Mutating an antibody Fv against a bacterial carrier domain-containing protein

The target is a carrier domain-containing protein from bacteria, possibly just one domain of it: MTAPSADILRNDVDEIIRRIRPDFKGEIKDADRLREDIGLDSLHAMELLSAVTEKYELDVDIEEVQEVKTVGDVVNFLTTTMG

The starting Fv, with each chain numbered sequentially: VH: EVQLVESGGGLVQPDGSLRLSCAVSGYSSSRFLPINWIRQTPGKGLEWVASVIVAEFIDYNPSVKGRITISRDGSKNTFYLQMNSLRAEDTAVYYCAKLENYSGKFYLDVWGQGTLVTVSS VL: DIQLTQSPSSLSASVGDRVTITCRASKSIIRSGHNSLNWYQQKPGRAPKLLIYAASYLQSGVPSRFSGSGSGTHFTLTISSLQPEDFATYYCQQVFGDYFTFGQGTKVEIK

Co-folded model of the target and the binder:
Amino acid sequence: MTAPSADILRNDVDEIIRRIRPDFKGEIKDADRLREDIGLDSLHAMELLSAVTEKYELDVDIEEVQEVKTVGDVVNFLTTTMG
Amino acid sequence: EVQLVESGGGLVQPDGSLRLSCAVSGYSSSRFLPINWIRQTPGKGLEWVASVIVAEFIDYNPSVKGRITISRDGSKNTFYLQMNSLRAEDTAVYYCAKLENYSGKFYLDVWGQGTLVTVSS
Amino acid sequence: DIQLTQSPSSLSASVGDRVTITCRASKSIIRSGHNSLNWYQQKPGRAPKLLIYAASYLQSGVPSRFSGSGSGTHFTLTISSLQPEDFATYYCQQVFGDYFTFGQGTKVEIK
């Protein structure tokens, strides 16, 4: 079973972010910081992590997510965890 | 099922420091554990102190910001509350509790037994 | 900063009584269509225990005599027929954003 491409993962992440923050406007970029640029609060962050772990049936190691700060970091985490 | 056990409480001098621990056991397959620290002053009141989701999402009650730091160890089993510059008003029972998300509804479903911090004058 | 005010601060009741406790928020705490208010029970020397989440949803294992209602800024916890094990202190809690607050508590005592 082949892991999804980074482009597919990014599209999935964007879809989840827009579902959690339906009021967010504009393009979502890899460099956008989840808290400072997208404007997620802690509850949004919990929803995002829950949604991605459920979607891909992941067993998340909390140490691996500690470095996640940007949209691009989320995709990199997914490619690493699923590779 | 998830269980939380606090430790590290005790008697401390004003302006002193103390580190509380929240040991986690009984994991589910979802290992992401949003931990909150809540304190209760002698007599009654519950007060939220701090929470951690991931590194970018750590929040503090403004009343303790700058004096209290929440963290965890390199394993995923223990969370810490570092308390500095302690004052008499920090005397309380400190609980750690797990924040749960059920379809966008949030609540503290699992609590530890608490650990007492006493700041003597 | 969202303040929660409970009424009454204490009450005395007999086994079998209907008990009502209110919680008022200083602003609406509806988030994404849900009331962000929870109710906890605490007995002396014990940690709080979740009873009701999102204003009206009963936590698993909590007796059906407990119910919650209300929306926005006004919330009510009801015990339909008070039992001896229900004598405790009850707290509401808001979880609207990055900062949580609790009500001051309502102590329910046996008359």
């Amino acid at each position: 079973m082949t892991a999804p491409s980074a482009d597919i993962l990014r599209n999935d992440v964007d879809e989840i972010i827009r579902r959690i923050r339906p009021d967010f406007k504009g393009e979502i970029k890899d460099a956008d910081r989840l808290r400072e640029d997208i404007g997620l609060d802690s509850l949004h962050a919990m929803e995002l992590l829950s949604a991605v772990t459920e979607k891909y049936e992941l067993d998340v190691d909390i140490e691996e997510v500690q470095e996640v700060k940007t949209v691009g970091d989320v995709v990199n985490f997914l490619t690493t965890t699923m590779g | 099922e998830v269980q939380l056990v606090e430790s590290g409480g005790g008697l401390v001098q004003p302006d002193g420091s103390l580190r509380l621990s929240c040991a986690v056991s009984g994991y589910s397959s979802s290992r992401f554990l949003p931990i909150n620290w809540i304190r209760q002053t002698p007599g009654k009141g519950l007060e939220w102190v701090a929470s951690v989701i991931v590194a970018e999402f750590i929040d503090y009650n403004p009343s303790v910001k700058g004096r209290i730091t929440i963290s965890r160890d390199g394993s995923k089993n223990t969370f810490y509350l570092q308390m500095n510059s302690l004052r008499a008003e920090d005397t309380a029972v400190y609980y750690c509790a797990k924040l749960e998300n059920y379809s966008g509804k949030f609540y503290l479903d699992v609590w530890g037994q608490g650990t007492l911090v006493t700041v003597s004058s | 900063d969202i303040q929660l005010t409970q009424s009454p601060s204490s009450l005395s009741a007999s086994v079998g009584d209907r008990v009502t406790i209110t919680c008022r928020a200083s602003k609406s705490i509806i988030r994404s269509g849900h009331n962000s208010l929870n109710w906890y029970q605490q007995k002396p020397g014990r940690a709080p225990k979740l009873l009701i989440y999102a204003a009206s949803y009963l936590q698993s294992g909590v007796p059906s005599r407990f119910s919650g209602s209300g929306s926005g800024t006004h919330f009510t916890l009801t015990i339909s027929s008070l039992q001896p094990e229900d004598f405790a202190t009850y707290y509401c809690q808001q979880v609207f954003g990055d900062y949580f607050t609790f009500g001051q508590g309502t102590k329910v005592e046996i008359k």

All structures and binding changes described here are a model's predictions, not experimental observations.

The first mutant combines heavy R31K, I58Q, Y102S and S103G, and is predicted to strengthen binding. In CDR-H2, heavy I58 only grazes target R35, whereas Q58 makes a backbone hydrogen bond to it. Heavy K31 brushes target D59, V60 and I62, positions 102 and 103 make no lasting contact before or after, and heavy S75 loses a hydrogen bond to target E63. The new bond may help, although no mutation is tested alone. All four carry forward as the current lead.

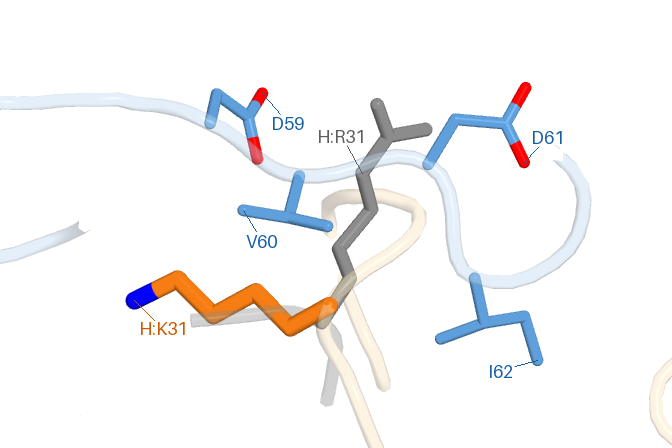
Heavy R31K near target D59, V60, D61 and I62, with the old side chain gray, the new one orange and target residues blue. Only one of the repeated predictions is pictured each time, with dashes for its possible hydrogen bonds; only those that persist from model to model count as bonds in the text.

Pairing heavy F32S with light R31K is predicted to diminish binding sharply. Heavy F32, in CDR-H1, rests against the hydrophobic target residues M46, L49 and I62, which a small polar serine hardly reaches. Light K31 keeps the salt bridge to target D41 but lacks arginine's hydrogen bond to H44 and its packing against L43. Either loss could matter, and the lead stays.

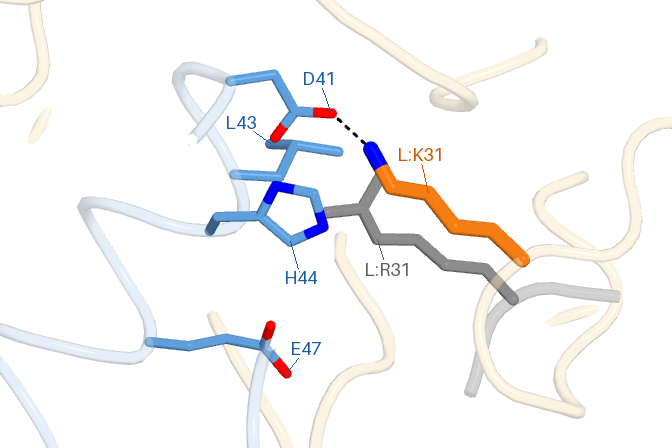
Light R31K beside target D41, L43, H44 and E47.

With heavy F57M, heavy F106L and light R31K, the Fv is far less likely to bind, by the model. In the lead, heavy F57 nestles among target L34, R35, L40, D41, S42 and A45, while heavy F106 covers L43, M46 and E47. The model cannot place this mutant reliably, so its contacts are unknown. Removing two broad aromatic faces is a plausible cause.

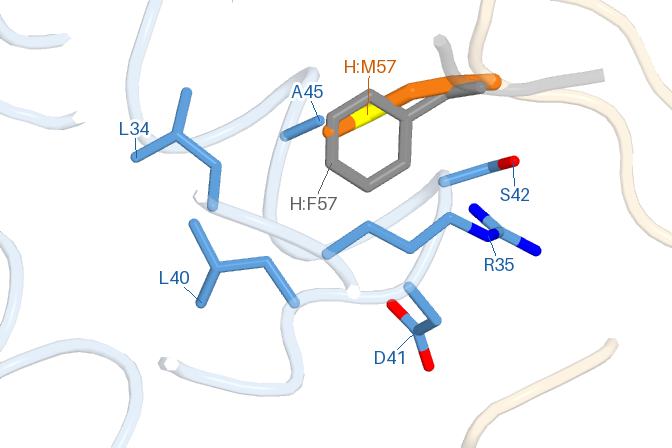
Heavy F57M with target L34, R35, L40, D41, S42 and A45.

Heavy F32V with P34V leaves predicted binding about the same. Heavy V32 keeps only target L49 of the ring's three partners, and V34 meets target M46 as proline does. Position 32 can apparently be smaller if it remains hydrophobic. Neither mutation is kept.

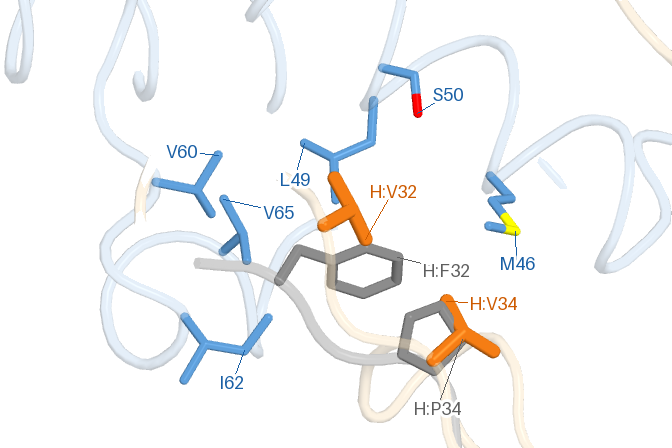
Heavy F32V and P34V with target M46, L49, S50, V60, I62 and V65.

Heavy S30R, F57G and L99I together are predicted to weaken binding. Heavy R30 gains a salt bridge to target D59, and I99 touches target M46 just as leucine does. Glycine, however, gives up all of F57's packing, and neighboring heavy A55 and E56 lose contacts with target Q66 and K69. New salt bridges, including one from heavy K76 to target D61, seem not to repay that loss.

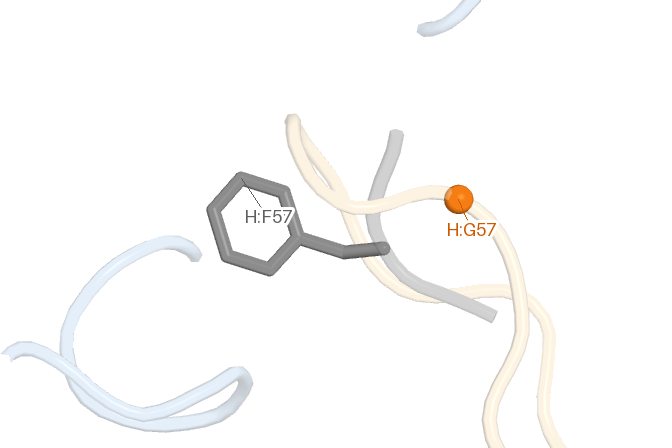
Heavy F57G, with the old binder overlaid on the new pose and no target residue near enough to draw.

Next come heavy P34Y and I53L, and the modelled interface improves. Proline touches only target M46, but the larger tyrosine spans S42, L43 and M46. Heavy position 53 shifts from target S42 to the nonpolar A45 and M46, a natural match for leucine. Heavy F32 also reaches target S50 and T53, and heavy S29 forms a backbone hydrogen bond with target V60. Fuller coverage of this helix probably explains the gain, and the pair joins the current lead.

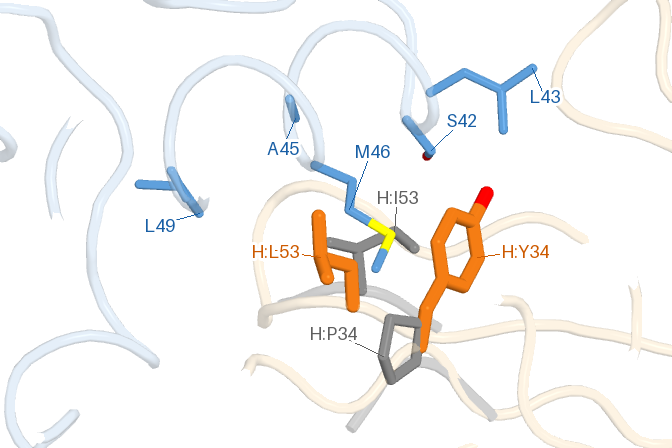
Heavy I53L and P34Y against target S42, L43, A45, M46 and L49.

A mutant carrying heavy Y27H, A55V and F57I plus light V95L is predicted to bind much more weakly. Heavy I57 retains only target S42 and A45, and position 55 loses its packing and backbone hydrogen bond with target Q66. Heavy 27 and light 95 hardly engage the target in either form. A branched side chain seems a poor substitute for the flat ring at 57, though the other mutations may contribute.

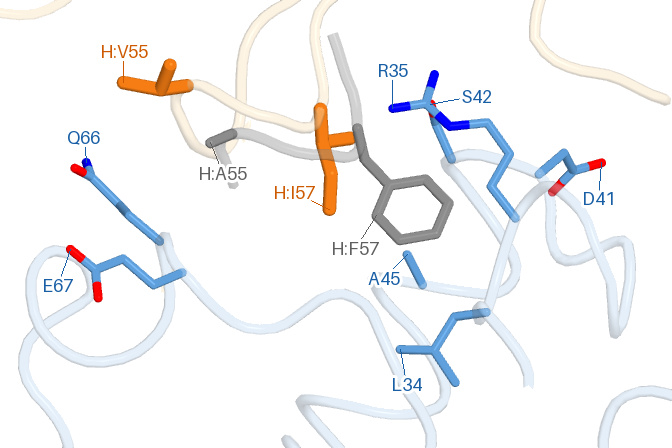
Heavy F57I and A55V with target L34, R35, D41, S42, A45, Q66 and E67.

Heavy F32I and light G97S make no appreciable difference to predicted binding. The phenylalanine lies against target L49, S50, T53, V60 and V65, while isoleucine contacts M46, L49 and S50. Light 97 stays peripheral. Again a smaller hydrophobic residue that reaches target L49 seems sufficient, but the lead is unchanged.

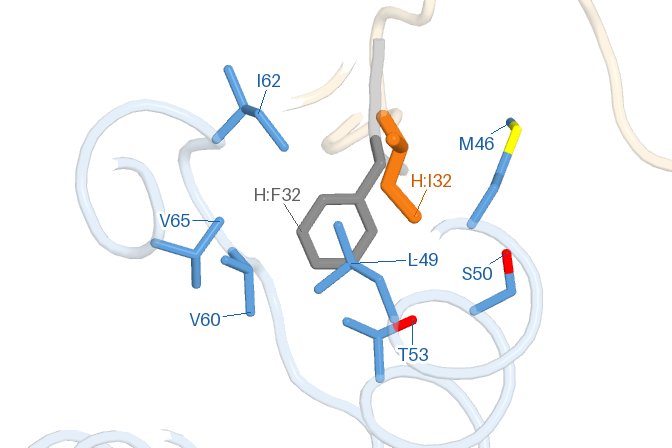
Heavy F32I with target M46, L49, S50, T53, V60, I62 and V65.

After heavy Y34G and D59N, the modelled interface deteriorates. Glycine abandons the tyrosine's hold on target S42, L43 and M46. Neutral heavy N59 still hydrogen-bonds to target R35 and S42 but cannot form aspartate's salt bridge with R35, and heavy Q58 loses its bond there too. Packing and charge pairing go together, so their costs cannot be separated.

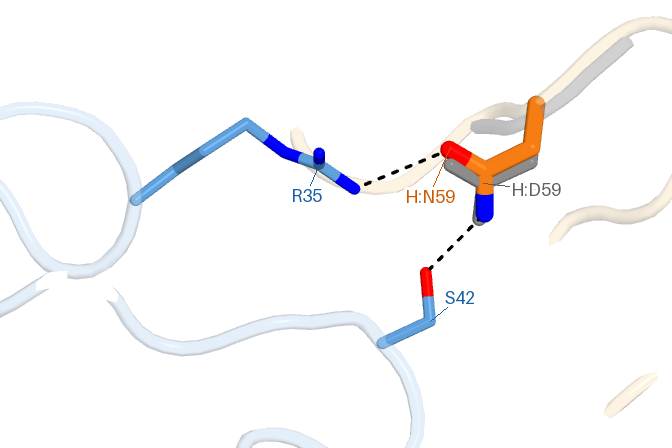
Heavy D59N facing target R35 and S42.

Combining heavy L53M and V54A is predicted to diminish binding. Methionine keeps target A45 and M46 and adds L49, but alanine keeps only Q66 and loses V65. Heavy F57 also slips from target L40. The shorter residue at 54 may leave hydrophobic surface uncovered, or flexible methionine may fit less well than leucine.

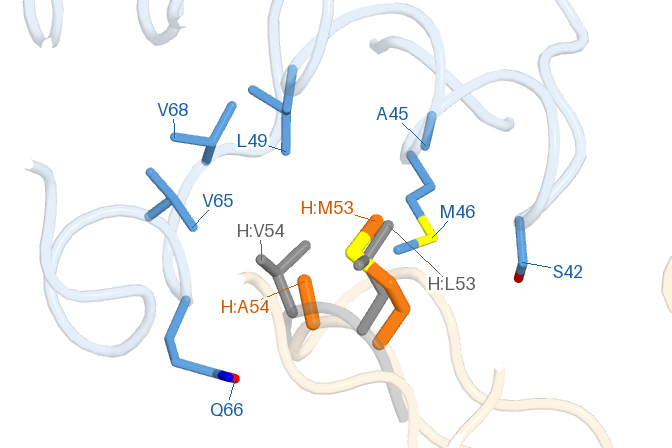
Heavy L53M and V54A with target S42, A45, M46, L49, V65, Q66 and V68.

Heavy L53A, F57W, D59G and L99G make the Fv much less likely to bind, by the model. Tryptophan reaches the same target residues as phenylalanine, but heavy A53 loses target A45, G59 loses its bonds to R35 and S42, and G99 gives up only a marginal contact. Backbone hydrogen bonds to target Q66 and R35 also vanish. The truncations are the likelier culprits, so tryptophan itself remains unjudged.

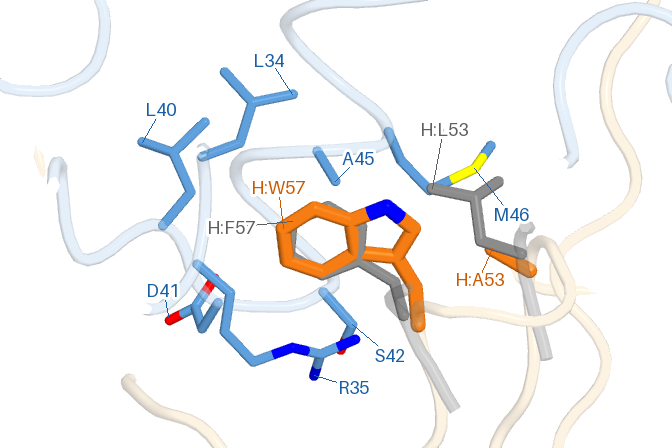
Heavy F57W and L53A with target L34, R35, L40, D41, S42, A45 and M46.

Heavy Y34R with L53F is predicted to weaken binding. Arginine keeps only target M46, losing S42 and L43, and brings a charge to a largely nonpolar patch. Heavy F53 adds target L49, while Q58 loses its bond to target R35. As with methionine, extra reach from position 53 brings no overall gain.

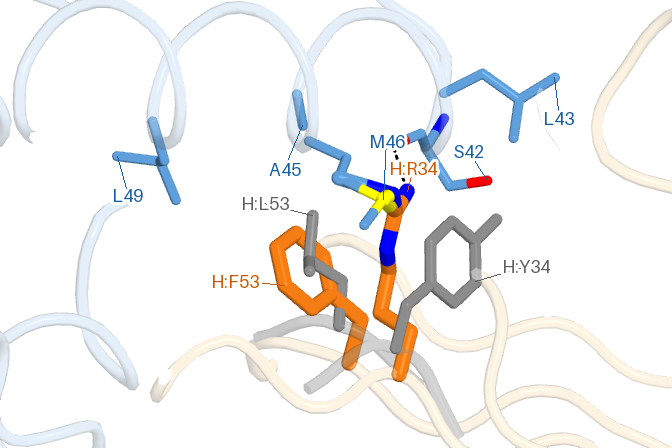
Heavy L53F and Y34R against target S42, L43, A45, M46 and L49.

When heavy Y34P accompanies light D98E, the modelled interface deteriorates markedly. The restored proline again touches only target M46. In CDR-L3, glutamate preserves the salt bridge to target R35 but loses aspartate's packing and hydrogen bond with the S42 backbone region. Keeping the charge may not be enough when the side chain grows longer. Both mutations withdraw from target S42.

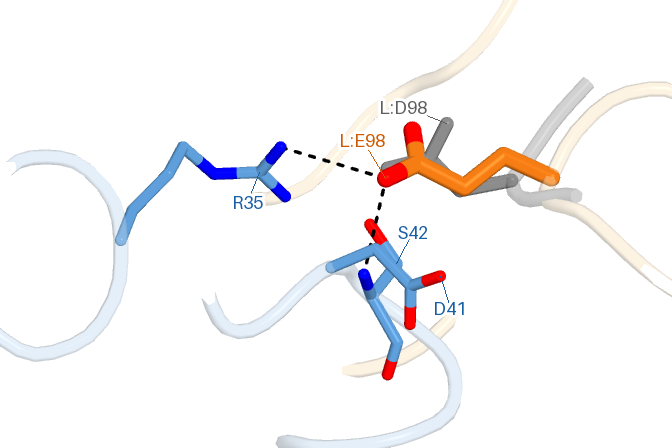
Light D98E beside target R35, D41 and S42.

Heavy F32D, Y34L and G104A are predicted to diminish binding greatly. Heavy D32 makes no lasting contact, as might be expected of a carboxylate facing hydrophobic surface. Heavy L34 touches target M46 and I62 but leaves S42 and L43. A new contact between heavy A104 and target E47 evidently does not compensate.

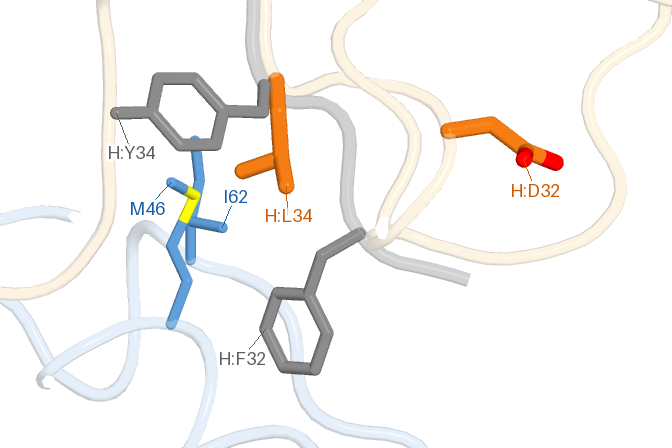
Heavy F32D and Y34L near target M46 and I62, with the old binder overlaid on the new pose.

With heavy Y34M, L53M and Q58V and light D98E, binding is predicted to weaken. Both methionines keep their predecessors' partners, and heavy V58 retains the backbone hydrogen bond to target R35, so that bond does not require glutamine. Light E98 keeps its salt bridge but loses its hold on target D41 and S42, and heavy S29 loses its bond to target V60. These losses are the visible suspects, and the lead stands.

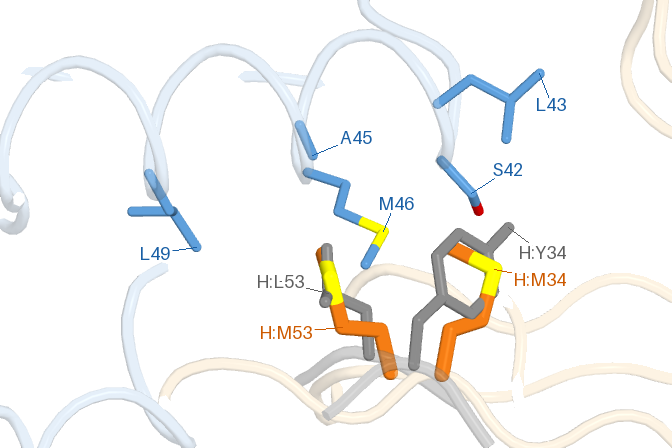
Heavy L53M and Y34M against target S42, L43, A45, M46 and L49.

Heavy F32I, V54L and A55V together are predicted to boost binding. Heavy I32 contacts only target L49, while L54 now reaches L49 too, keeping V65 and releasing Q66. Heavy V55 preserves the packing and backbone hydrogen bond with target Q66, so valine need not cause the loss seen earlier alongside F57I. Light F100 gains contact with target L43. Since F32I was in a neutral mutant before, the gain may come from 54 and 55 or from the combination. All three are kept.

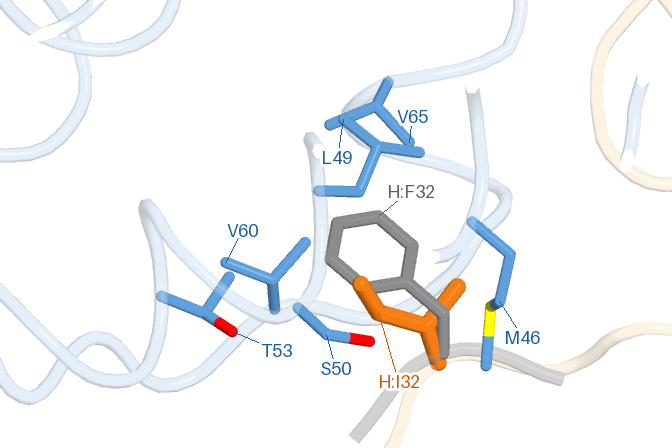
Heavy F32I with target M46, L49, S50, T53, V60 and V65.

This lead is the best design overall, with a confidently modelled interface and much stronger predicted binding than the start. It carries heavy R31K, F32I, P34Y, I53L, V54L, A55V, I58Q, Y102S and S103G, with the light chain unchanged.

Its sequence is: VH: EVQLVESGGGLVQPDGSLRLSCAVSGYSSSKILYINWIRQTPGKGLEWVASVLLVEFQDYNPSVKGRITISRDGSKNTFYLQMNSLRAEDTAVYYCAKLENSGGKFYLDVWGQGTLVTVSS VL: DIQLTQSPSSLSASVGDRVTITCRASKSIIRSGHNSLNWYQQKPGRAPKLLIYAASYLQSGVPSRFSGSGSGTHFTLTISSLQPEDFATYYCQQVFGDYFTFGQGTKVEIK

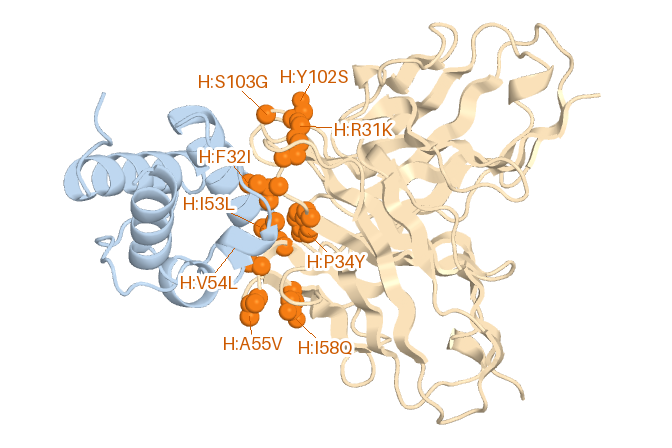
The final complex, with the target pale blue, the binder pale orange and side chains that differ from the start as orange spheres.

For this target, the predictions favor hydrophobic coverage of its L43, A45, M46, L49 and V65. That means tyrosine at heavy 34, leucine at 53 and 54, a nonpolar residue at 32, and retaining F106. Heavy 57 appears to need an aromatic ring against the target surface from L34 to A45, with the nearby backbone bonded to target R35 and Q66. The predictions also favor keeping aspartates at heavy 59 and light 98 for target R35 and S42, and arginine at light 31 for target D41 and H44.

They disfavor polar or charged residues at heavy 32, glycine at contact positions, nonaromatic replacements for heavy F57, and the seemingly mild light R31K and D98E. Because every mutant combines several mutations, each of these preferences is an inference.